# Nanobody designs against archaeal translation initiation factor 5A

Target, translation initiation factor 5A from Archaea: MSKPTSVGSLKRGQSIVINGEPYKIVSLEKSKPGKHGSAKARITAIHVFNNTKKSIVSPVNAKIDVPLIEKRTAQVVYMEDDSVQLMDLESYESFFALKPKEKEMLDKLAANVEVEYWNVLGRTKIVRVKGPS

Starting nanobody, the first template (both chains numbered sequentially): QVQLQESGGGLVQAGGSLRLSCAASGTISSIFGMGWYRQAPGKERELVASIYIGDIIIYADSVKGRFTISRDNAKNTVYLQMNSLKPEDTAVYYCAVAEDWSDSYDEDERYWGQGTQVTVSS

The two are predicted to dock like this:
């Protein structure tokens, strides 16, 4: 789910949807309007799931979608090679998610550990490993 | 808990060079991004250079072509090579770390070093 938002109201750290994919803004620079033009924003963002860069230039009054990010906690139930089985600590539903790529999180990941995860545009990302539940 | 140790600041004549280092230590979940910010007296803190996951690098326009950011992932250390220094580069330089995706807001670059003074004399 996503919601249209004015480009001019965006801030570094917010996520936006570009071509159906979620990106986190890491740089946003607004230009002053020219005599005959509108102000523009130059945005650099990182893809939430594959860590690639995208840069766009857009008028500040244009609309761009901001994804709903559900921030939830889960417990690791079972470890596989490339994925983990998680159980959401509020709903008690279980599901599989890909292991994070970051070595520091991988080193802490184990059965019975709690994680924070995001649901973004129907996909799951583990964003923090907390510790034993 | 991340702790940051800056080094490499000092006094240099215009046109000279300095290399700043910042080592991150402590309990590190991951590193979303590391970077350098600076604050001159009476001015707001401003971005100088950042390096994010995926080797995505951002420079302030005022330093492009003169400064180079790099990192050693095995050491969780970021470097700033500052060449062709100008008196306008005089500031306290701060290292900052965003540990994970939740920490990547402006407010969430919450691990800051104590700063290292760079002074460029004319």
């Amino acid at each position: 789910m996503s919601k249209p938002t004015s480009v001019g109201s965006l801030k570094r750290g917010q996520s936006i949807v570009i071509n159906g994919e979620p990106y986190k803004i890491v740089s946003l620079e607004k230009s002053k309007p020219g005599k005959h033009g509108s102000a523009k924003a130059r945005i650099t963002a990182i893809h939430v799931f594959n860590n690639t860069k995208k840069s766009i230039v857009s008028p500040v009054n244009a609309k761009i979608d901001v994804p709903l990010i559900e921030k939830r906690t889960a417990q690791v139930v079972y470890m596989e090679d490339d994925s983990v089985q998680l159980m959401d600590l509020e709903s008690y539903e279980s599901f599989f998610a890909l292991k994070p790529k970051e070595k520091e999180m991988l080193d802490k990941l184990a059965a019975n550990v709690e994680v924070e995860y995001w649901n973004v545009l129907g996909r799951t990302k583990i964003v923090r490993v907390k510790g034993p539940s | 808990q991340v702790q940051l140790q800056e080094s490499g600041g000092g006094l240099v004549q215009a046109g000279g060079s300095l290399r700043l280092s910042c080592a991150a230590s402590g309990t590190i979940s991951s590193i979303f991004g590391m970077g350098w910010y600076r604050q001159a007296p009476g001015k707001e803190r401003e971005l100088v250079a950042s390096i994010y996951i995926g080797d995505i690098i951002i420079y302030a326009d005022s330093v492009k072509g003169r400064f180079t950011i790099s990192r050693d992932n095995a050491k969780n250390t970021v470097y700033l090579q500052m060449n062709s220094l100008k008196p306008e580069d005089t500031a306290v330089y701060y290292c900052a770390v965003a540990e994970d995706w939740s920490d990547s807001y402006d407010e969430d670059e919450r691990y800051w070093g104590q700063g290292t003074q760079v002074t460029v004399s004319s």

All structures and outcomes here come from computation, and none has been measured in the laboratory.

1. In the binder's CDR3, W101 hydrogen-bonds to target K24 and lies against I46, V48, W118, K125 and V127, while Y105 touches target G13. What does W101→S/Y105→L do to predicted binding?

Result: It is greatly reduced, and no reliable complex emerges. Removing both aromatic rings may cost too much nonpolar contact, though their separate effects are unknown. The template stays.

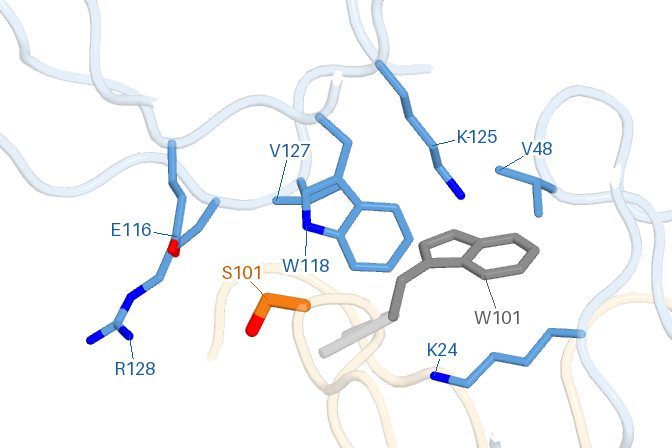
W101→S near target K24, W118 and V127, with the old side chain gray, the new one orange and target residues blue. Dashes in these pictures mark polar contacts in a single prediction; the text counts only contacts that most of the models share.

2. CDR3 residue D100 only grazes target V127 and R128, beside the broadly packed W101. How does D100→L/W101→S fare?

Result: Predicted binding is improved, and this design becomes the template. The binder shifts: L100 rests on target K125, S101 contacts V127 and hydrogen-bonds to R128, and binder D103 gains a salt bridge to target K71. Since S101 also appears in design 1, its value seems to depend on its neighbors, perhaps on leucine supplying a nonpolar contact.

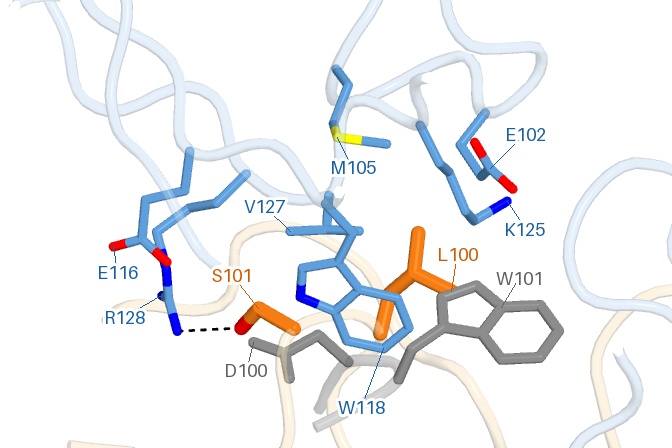
D100→L/W101→S near target K125, V127 and R128, with the old binder laid onto the new pose.

3. F32 in CDR1 covers target K24, V26 and I46; I58 in CDR2 meets target V26 and T44; and S101 hydrogen-bonds to target R128. What follows from F32→E/I58→L/S101→G?

Result: The combination is expected to hurt badly, leaving the binder's placement uncertain. A charge against V26 and I46 could be costly, and glycine gives up serine's hydroxyl, but no single cause is isolated.

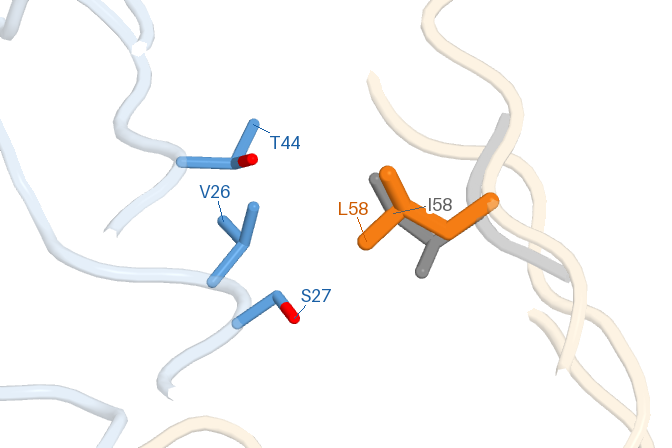
I58→L beside target V26, S27 and T44.

4. Y52 in CDR2 shares target V26 and I46 with the binder's F32, while S101 sits at target V127 and R128. What is predicted for F32→N/Y52→R/S101→L?

Result: Modelled binding falls sharply, with no dependable docking arrangement. Trading both rings for polar or charged groups probably suits this hydrophobic strand surface poorly.

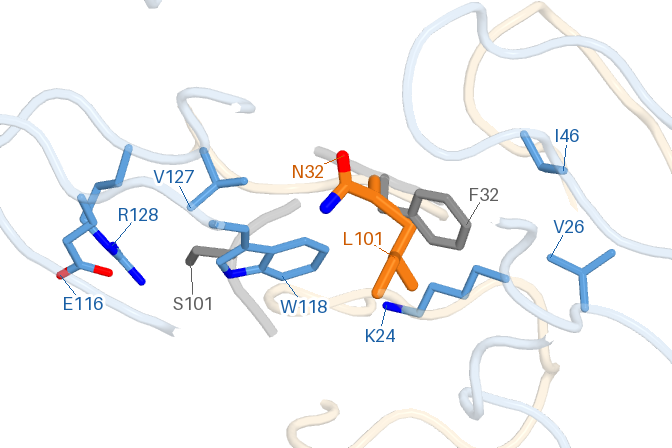
F32→N/S101→L near target V26, I46 and V127, with the variant laid onto the earlier design's pose.

5. Binder Y52 lies on target V26 and I46, and S102 in CDR3 brushes target K24 and W118. How does Y52→L/S102→G compare with the template?

Result: Predicted binding is reduced. The binder moves, L52 keeps only V26, and G102 makes just glancing contacts. CDR1 gains hydrogen bonds to target E102, V127 and V129, but binder F32 loses I46. Thinner coverage of the hydrophobic patch may outweigh the new bonds.

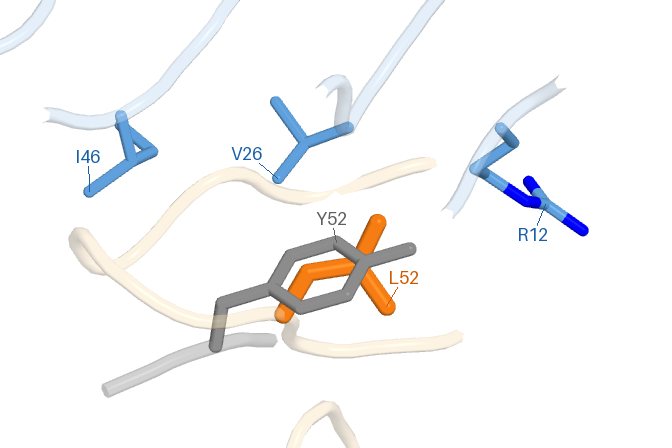
Y52→L beside target R12, V26 and I46.

6. In CDR3, E99 forms a salt bridge with target R128, and D106 forms one with target K11. What is the effect of E99→D/D106→V?

Result: This pair is expected to hurt. D99 still reaches R128, but V106 has no lasting contact, and binder D103 loses its bridge to target K71. The lost charge pairs are the likely cost.

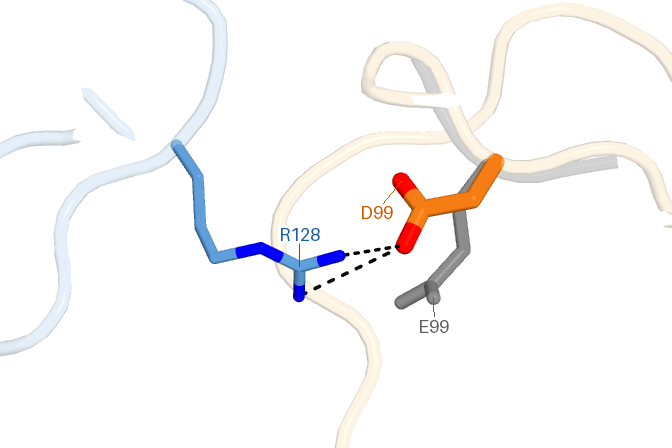
E99→D beside target R128.

7. Binder S102 is only loosely near target K24 and W118, and Y105 now leans on target Q14. What comes of S102→T/Y105→W?

Result: Predicted binding is essentially unchanged, so the template stays. T102 makes a backbone hydrogen bond to K24, W105 lies against target R12, and binder D103 touches W118. These extra contacts bring no clear gain.

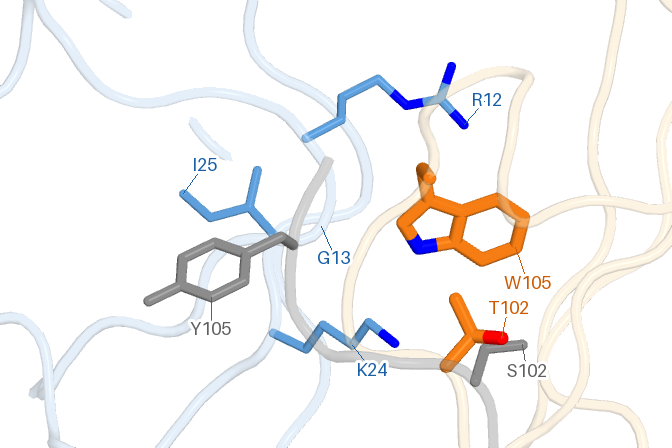
S102→T/Y105→W near target R12, G13 and K24, with the old binder laid onto the new pose.

8. Binder Y52 contacts target V26 and I46, while D103 in CDR3 pairs with target K71. Where does Y52→F/D103→Q lead?

Result: The design is expected to help and becomes the template. F52 keeps both contacts, so the hydroxyl seems dispensable. Q103 exchanges the salt bridge for packing against target I69, K71 and W118. Binder Y105 and E109 also bond to target R12, and binder D108 pairs with target K24. This wider CDR3 engagement may explain the gain, which cannot be assigned to either replacement alone.

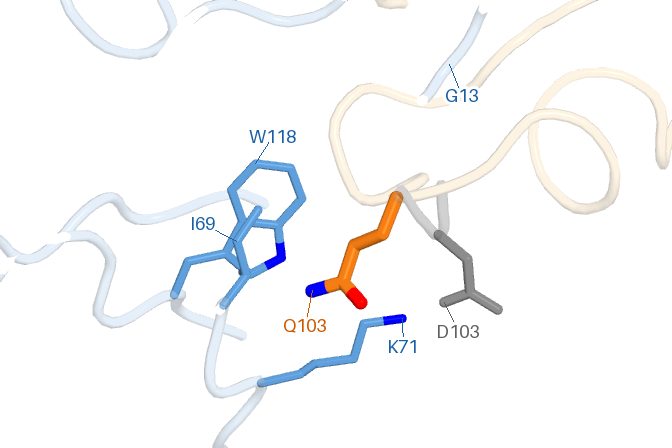
D103→Q beside target I69, K71 and W118.

9. In CDR1, I28 skims target K108 and S30 touches M105, both in a helix; binder F52 covers target V26 and I46. What happens with I28→P/S30→N/F52→L?

Result: Predicted binding drops steeply, and the complex cannot be placed with confidence. Proline may constrain CDR1 awkwardly, while leucine again removes the ring at 52, as in design 5.

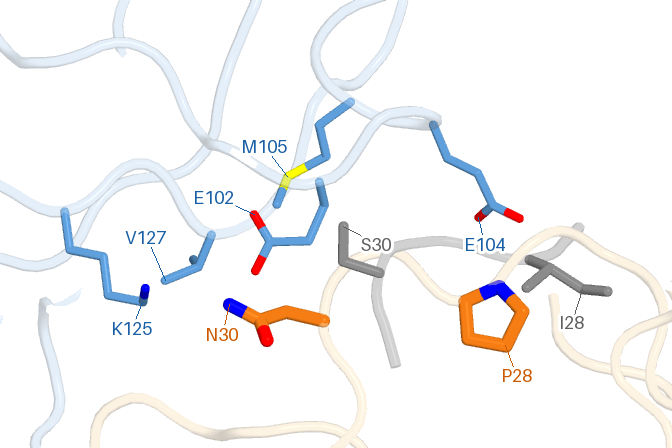
I28→P/S30→N near target E102, E104 and M105.

10. S29 in CDR1 touches target R128, and S101 in CDR3 touches target V127. How does S29→T/S101→R perform?

Result: Computed binding is reduced. T29 makes only faint contacts, and R101 packs against V127 and R128, bringing positive charges together. Binder Y105, D108 and E109 lose their bonds to target R12 and K24. Repulsion plausibly unsettles CDR3.

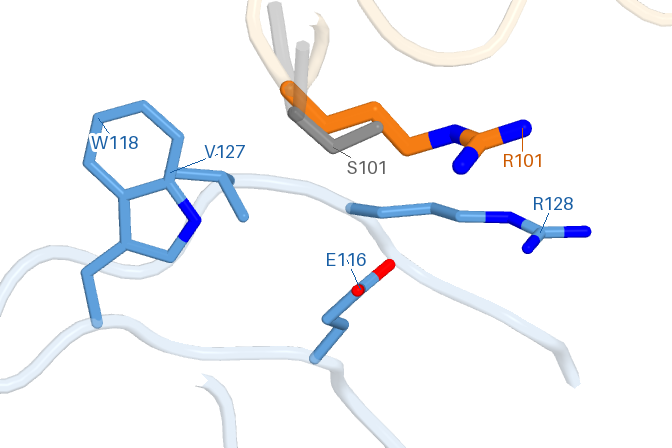
S101→R beside target W118, V127 and R128.

11. Binder L100 nestles against target E102, K125 and V127, and Q103 against target I69, K71 and W118. What does L100→D/Q103→D do?

Result: It is expected to hurt severely, and no trustworthy pose is found. D103 is already present in design 2, so suspicion falls more on placing an acid at 100, near target E102, alongside the small S101.

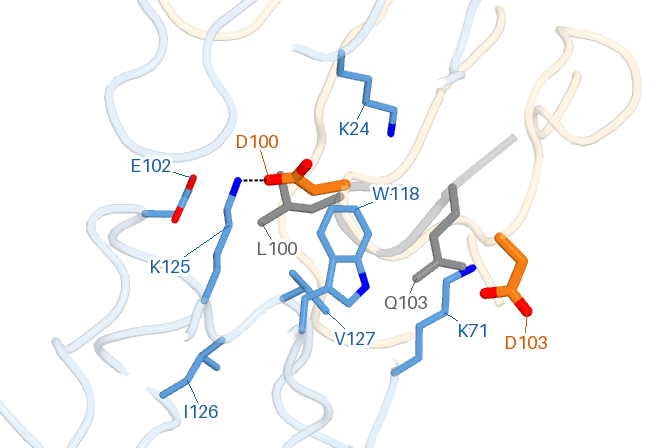
L100→D/Q103→D near target K71, E102, W118 and K125.

12. Binder S30 rests on target M105, and L100 on target E102, K125 and V127. What is the outcome of S30→G/L100→D?

Result: Predicted binding is much reduced. G30 scarcely reaches target E104, and D100 sits close to the like-charged E102. Binder Y105 and D108 lose their bonds to target R12 and K24. This strengthens the case against aspartate at 100, although glycine may contribute.

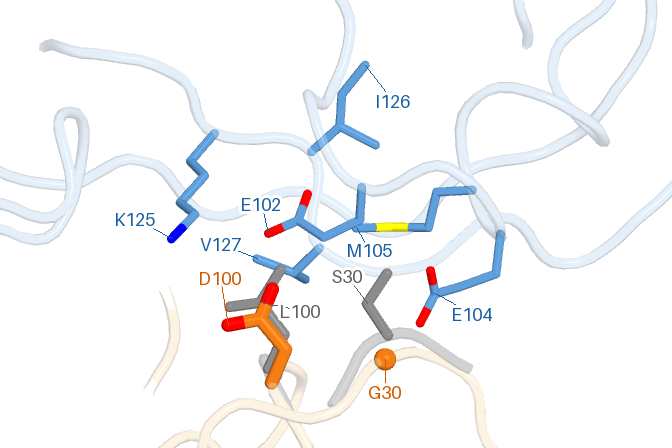
S30→G/L100→D near target E102, M105 and K125.

13. Binder F32 spans target K24, V26 and I46, while Q103 meets target I69, K71 and W118. How does F32→R/Q103→A turn out?

Result: A large loss of binding is predicted. A103 keeps the same partners, but R32 retains only K24, whose charge it shares. Binder L100 also slips off target K125. Repulsion and lost hydrophobic contact at 32 are the likelier causes.

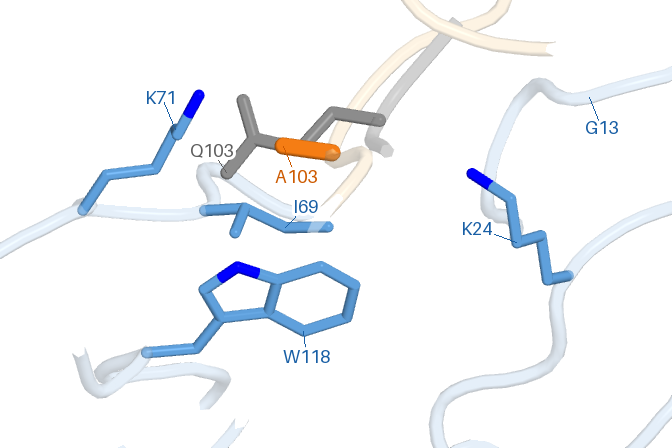
Q103→A beside target I69, K71 and W118.

14. In CDR2, I56 touches target I46 and K53, and I58 touches target V26, S27 and T44; Q103 lies on target I69, K71 and W118. What is predicted for I56→V/I58→E/Q103→D?

Result: Predicted binding is improved, making this the template. In a shifted pose, V56 contacts V26, E58 forms a salt bridge with target R12, and D103 regains its bridge to K71. Binder I28 settles on target E104 and M105 and hydrogen-bonds to the V129 backbone, while binder F32 leaves I46. The charge pairs and closer CDR1 fit probably act together.

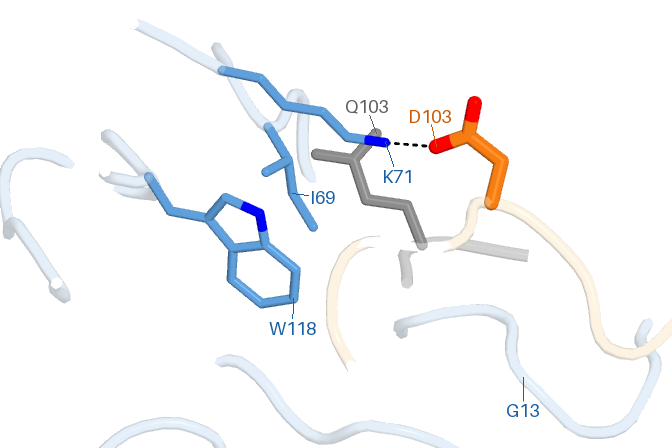
Q103→D beside target I69, K71 and W118.

15. Binder F32 now contacts target R12, G13, K24, I25 and V26. S101 makes a backbone hydrogen bond to target K71 and touches W118, and Y105 lies on R12. What follows from F32→Y/S101→R/Y105→F?

Result: These replacements are expected to hurt greatly, and the modelled placement becomes unreliable. Arginine at 101 again faces a basic neighborhood, and an added hydroxyl may crowd position 32, but their effects cannot be separated.

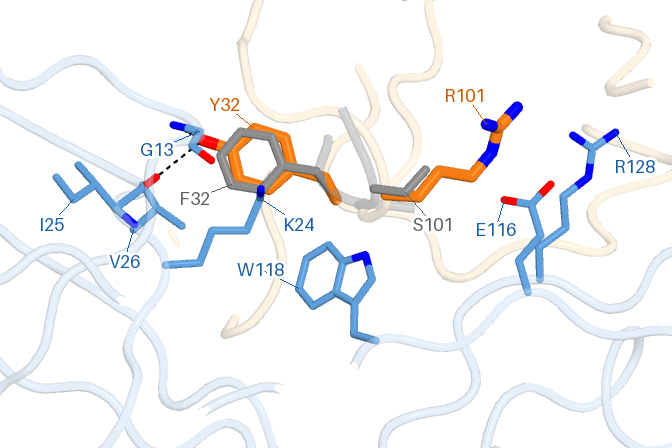
F32→Y/S101→R near target K24, V26, W118 and R128.

16. Binder V56 touches target V26, and Y105 touches target R12. How does V56→L/Y105→F fare?

Result: Modelled binding is reduced. L56 extends to target T44 and I46, and F105 adds G13. Binder F32 regains I46 but loses R12, G13 and I25. The larger leucine may draw F32 out of its seat, though the missing hydroxyl at 105 could also matter.

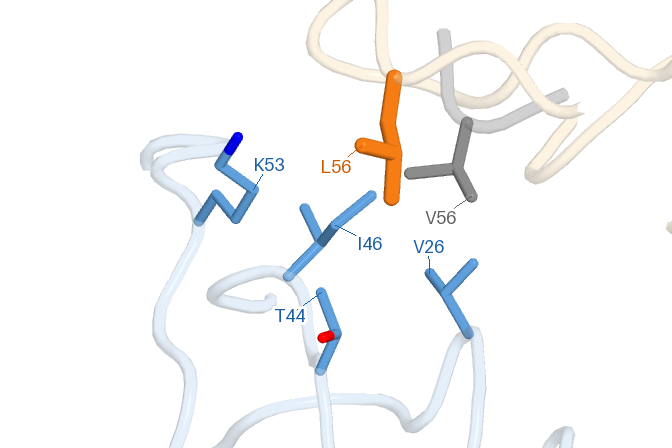
V56→L beside target V26, T44 and I46.

17. Binder V56 sits on target V26, S101 at target K71 and W118, and Y105 on target R12. What does V56→I/S101→W/Y105→D bring?

Result: Predicted binding is far weaker. W101 recovers its original packing, but the binder shifts: I56 moves to target S27, D105 finds no stable partner, and binder I28 leaves the target helix. Tryptophan may favor an orientation that conflicts with the template's other contacts, and the ring at 105 is lost too.

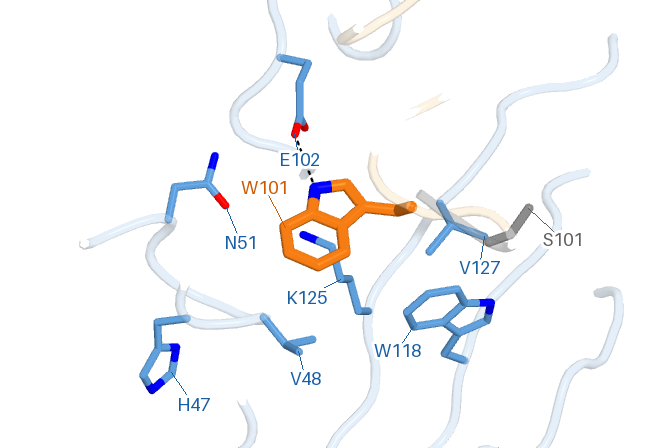
S101→W beside target V48, W118, K125 and V127.

18. S29 in CDR1 touches target R128, while I57 in CDR2 has no persistent target contact. What is the effect of S29→F/I57→T?

Result: The pair is expected to hurt substantially. F29 lies on target R128 and V129, and T57 remains unengaged. As the pose changes, binder I28 loses target E104 and M105, and F32 loses R12. The bulky ring may pry CDR1 out of position.

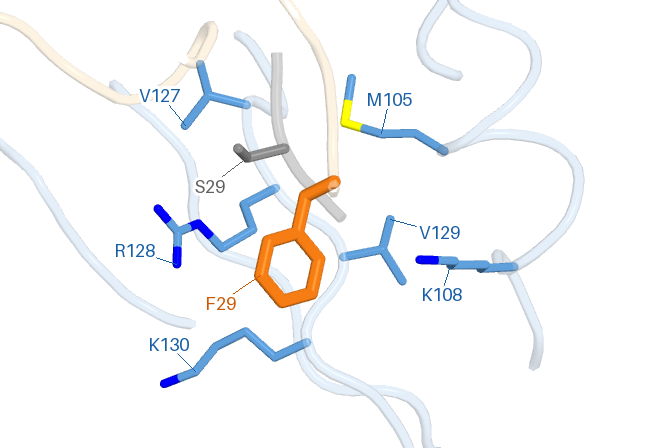
S29→F beside target M105, R128 and V129.

Design 14 is the best overall, with a confidently modelled interface and predicted binding far better than the start. It carries Y52→F/I56→V/I58→E/D100→L/W101→S.

Final sequence: QVQLQESGGGLVQAGGSLRLSCAASGTISSIFGMGWYRQAPGKERELVASIFIGDVIEYADSVKGRFTISRDNAKNTVYLQMNSLKPEDTAVYYCAVAELSSDSYDEDERYWGQGTQVTVSS

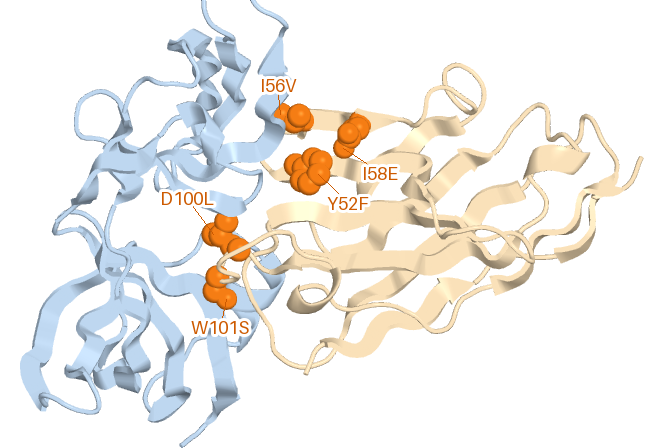
The whole final complex, with the target pale blue, the binder pale orange and side chains that differ from the start as orange spheres.

The predictions favor nonpolar cover for the target's strand surface around K24, V26 and I46, supplied by binder F32, F52, I53 and a compact V56. In CDR3 they favor leucine at 100 against target K24, W118 and K125, a small serine at 101, and an aromatic ring at 105 beside target R12. Binder I28 and S30 anchor CDR1 through backbone hydrogen bonds to target V129 and V127, with a small residue between them at 29.

Acidic side chains suit the surrounding basic residues: binder E58 pairs with target R12, E99 with R128, and D103 with K71, although glutamine also serves at 103. The predictions disfavor designs with polar or charged residues at 32, no ring at 52, aspartate at 100, arginine at 101, or added bulk at 29 or 101 in the final pose. Because replacements always come in combination, these preferences are inferences about how the positions work together.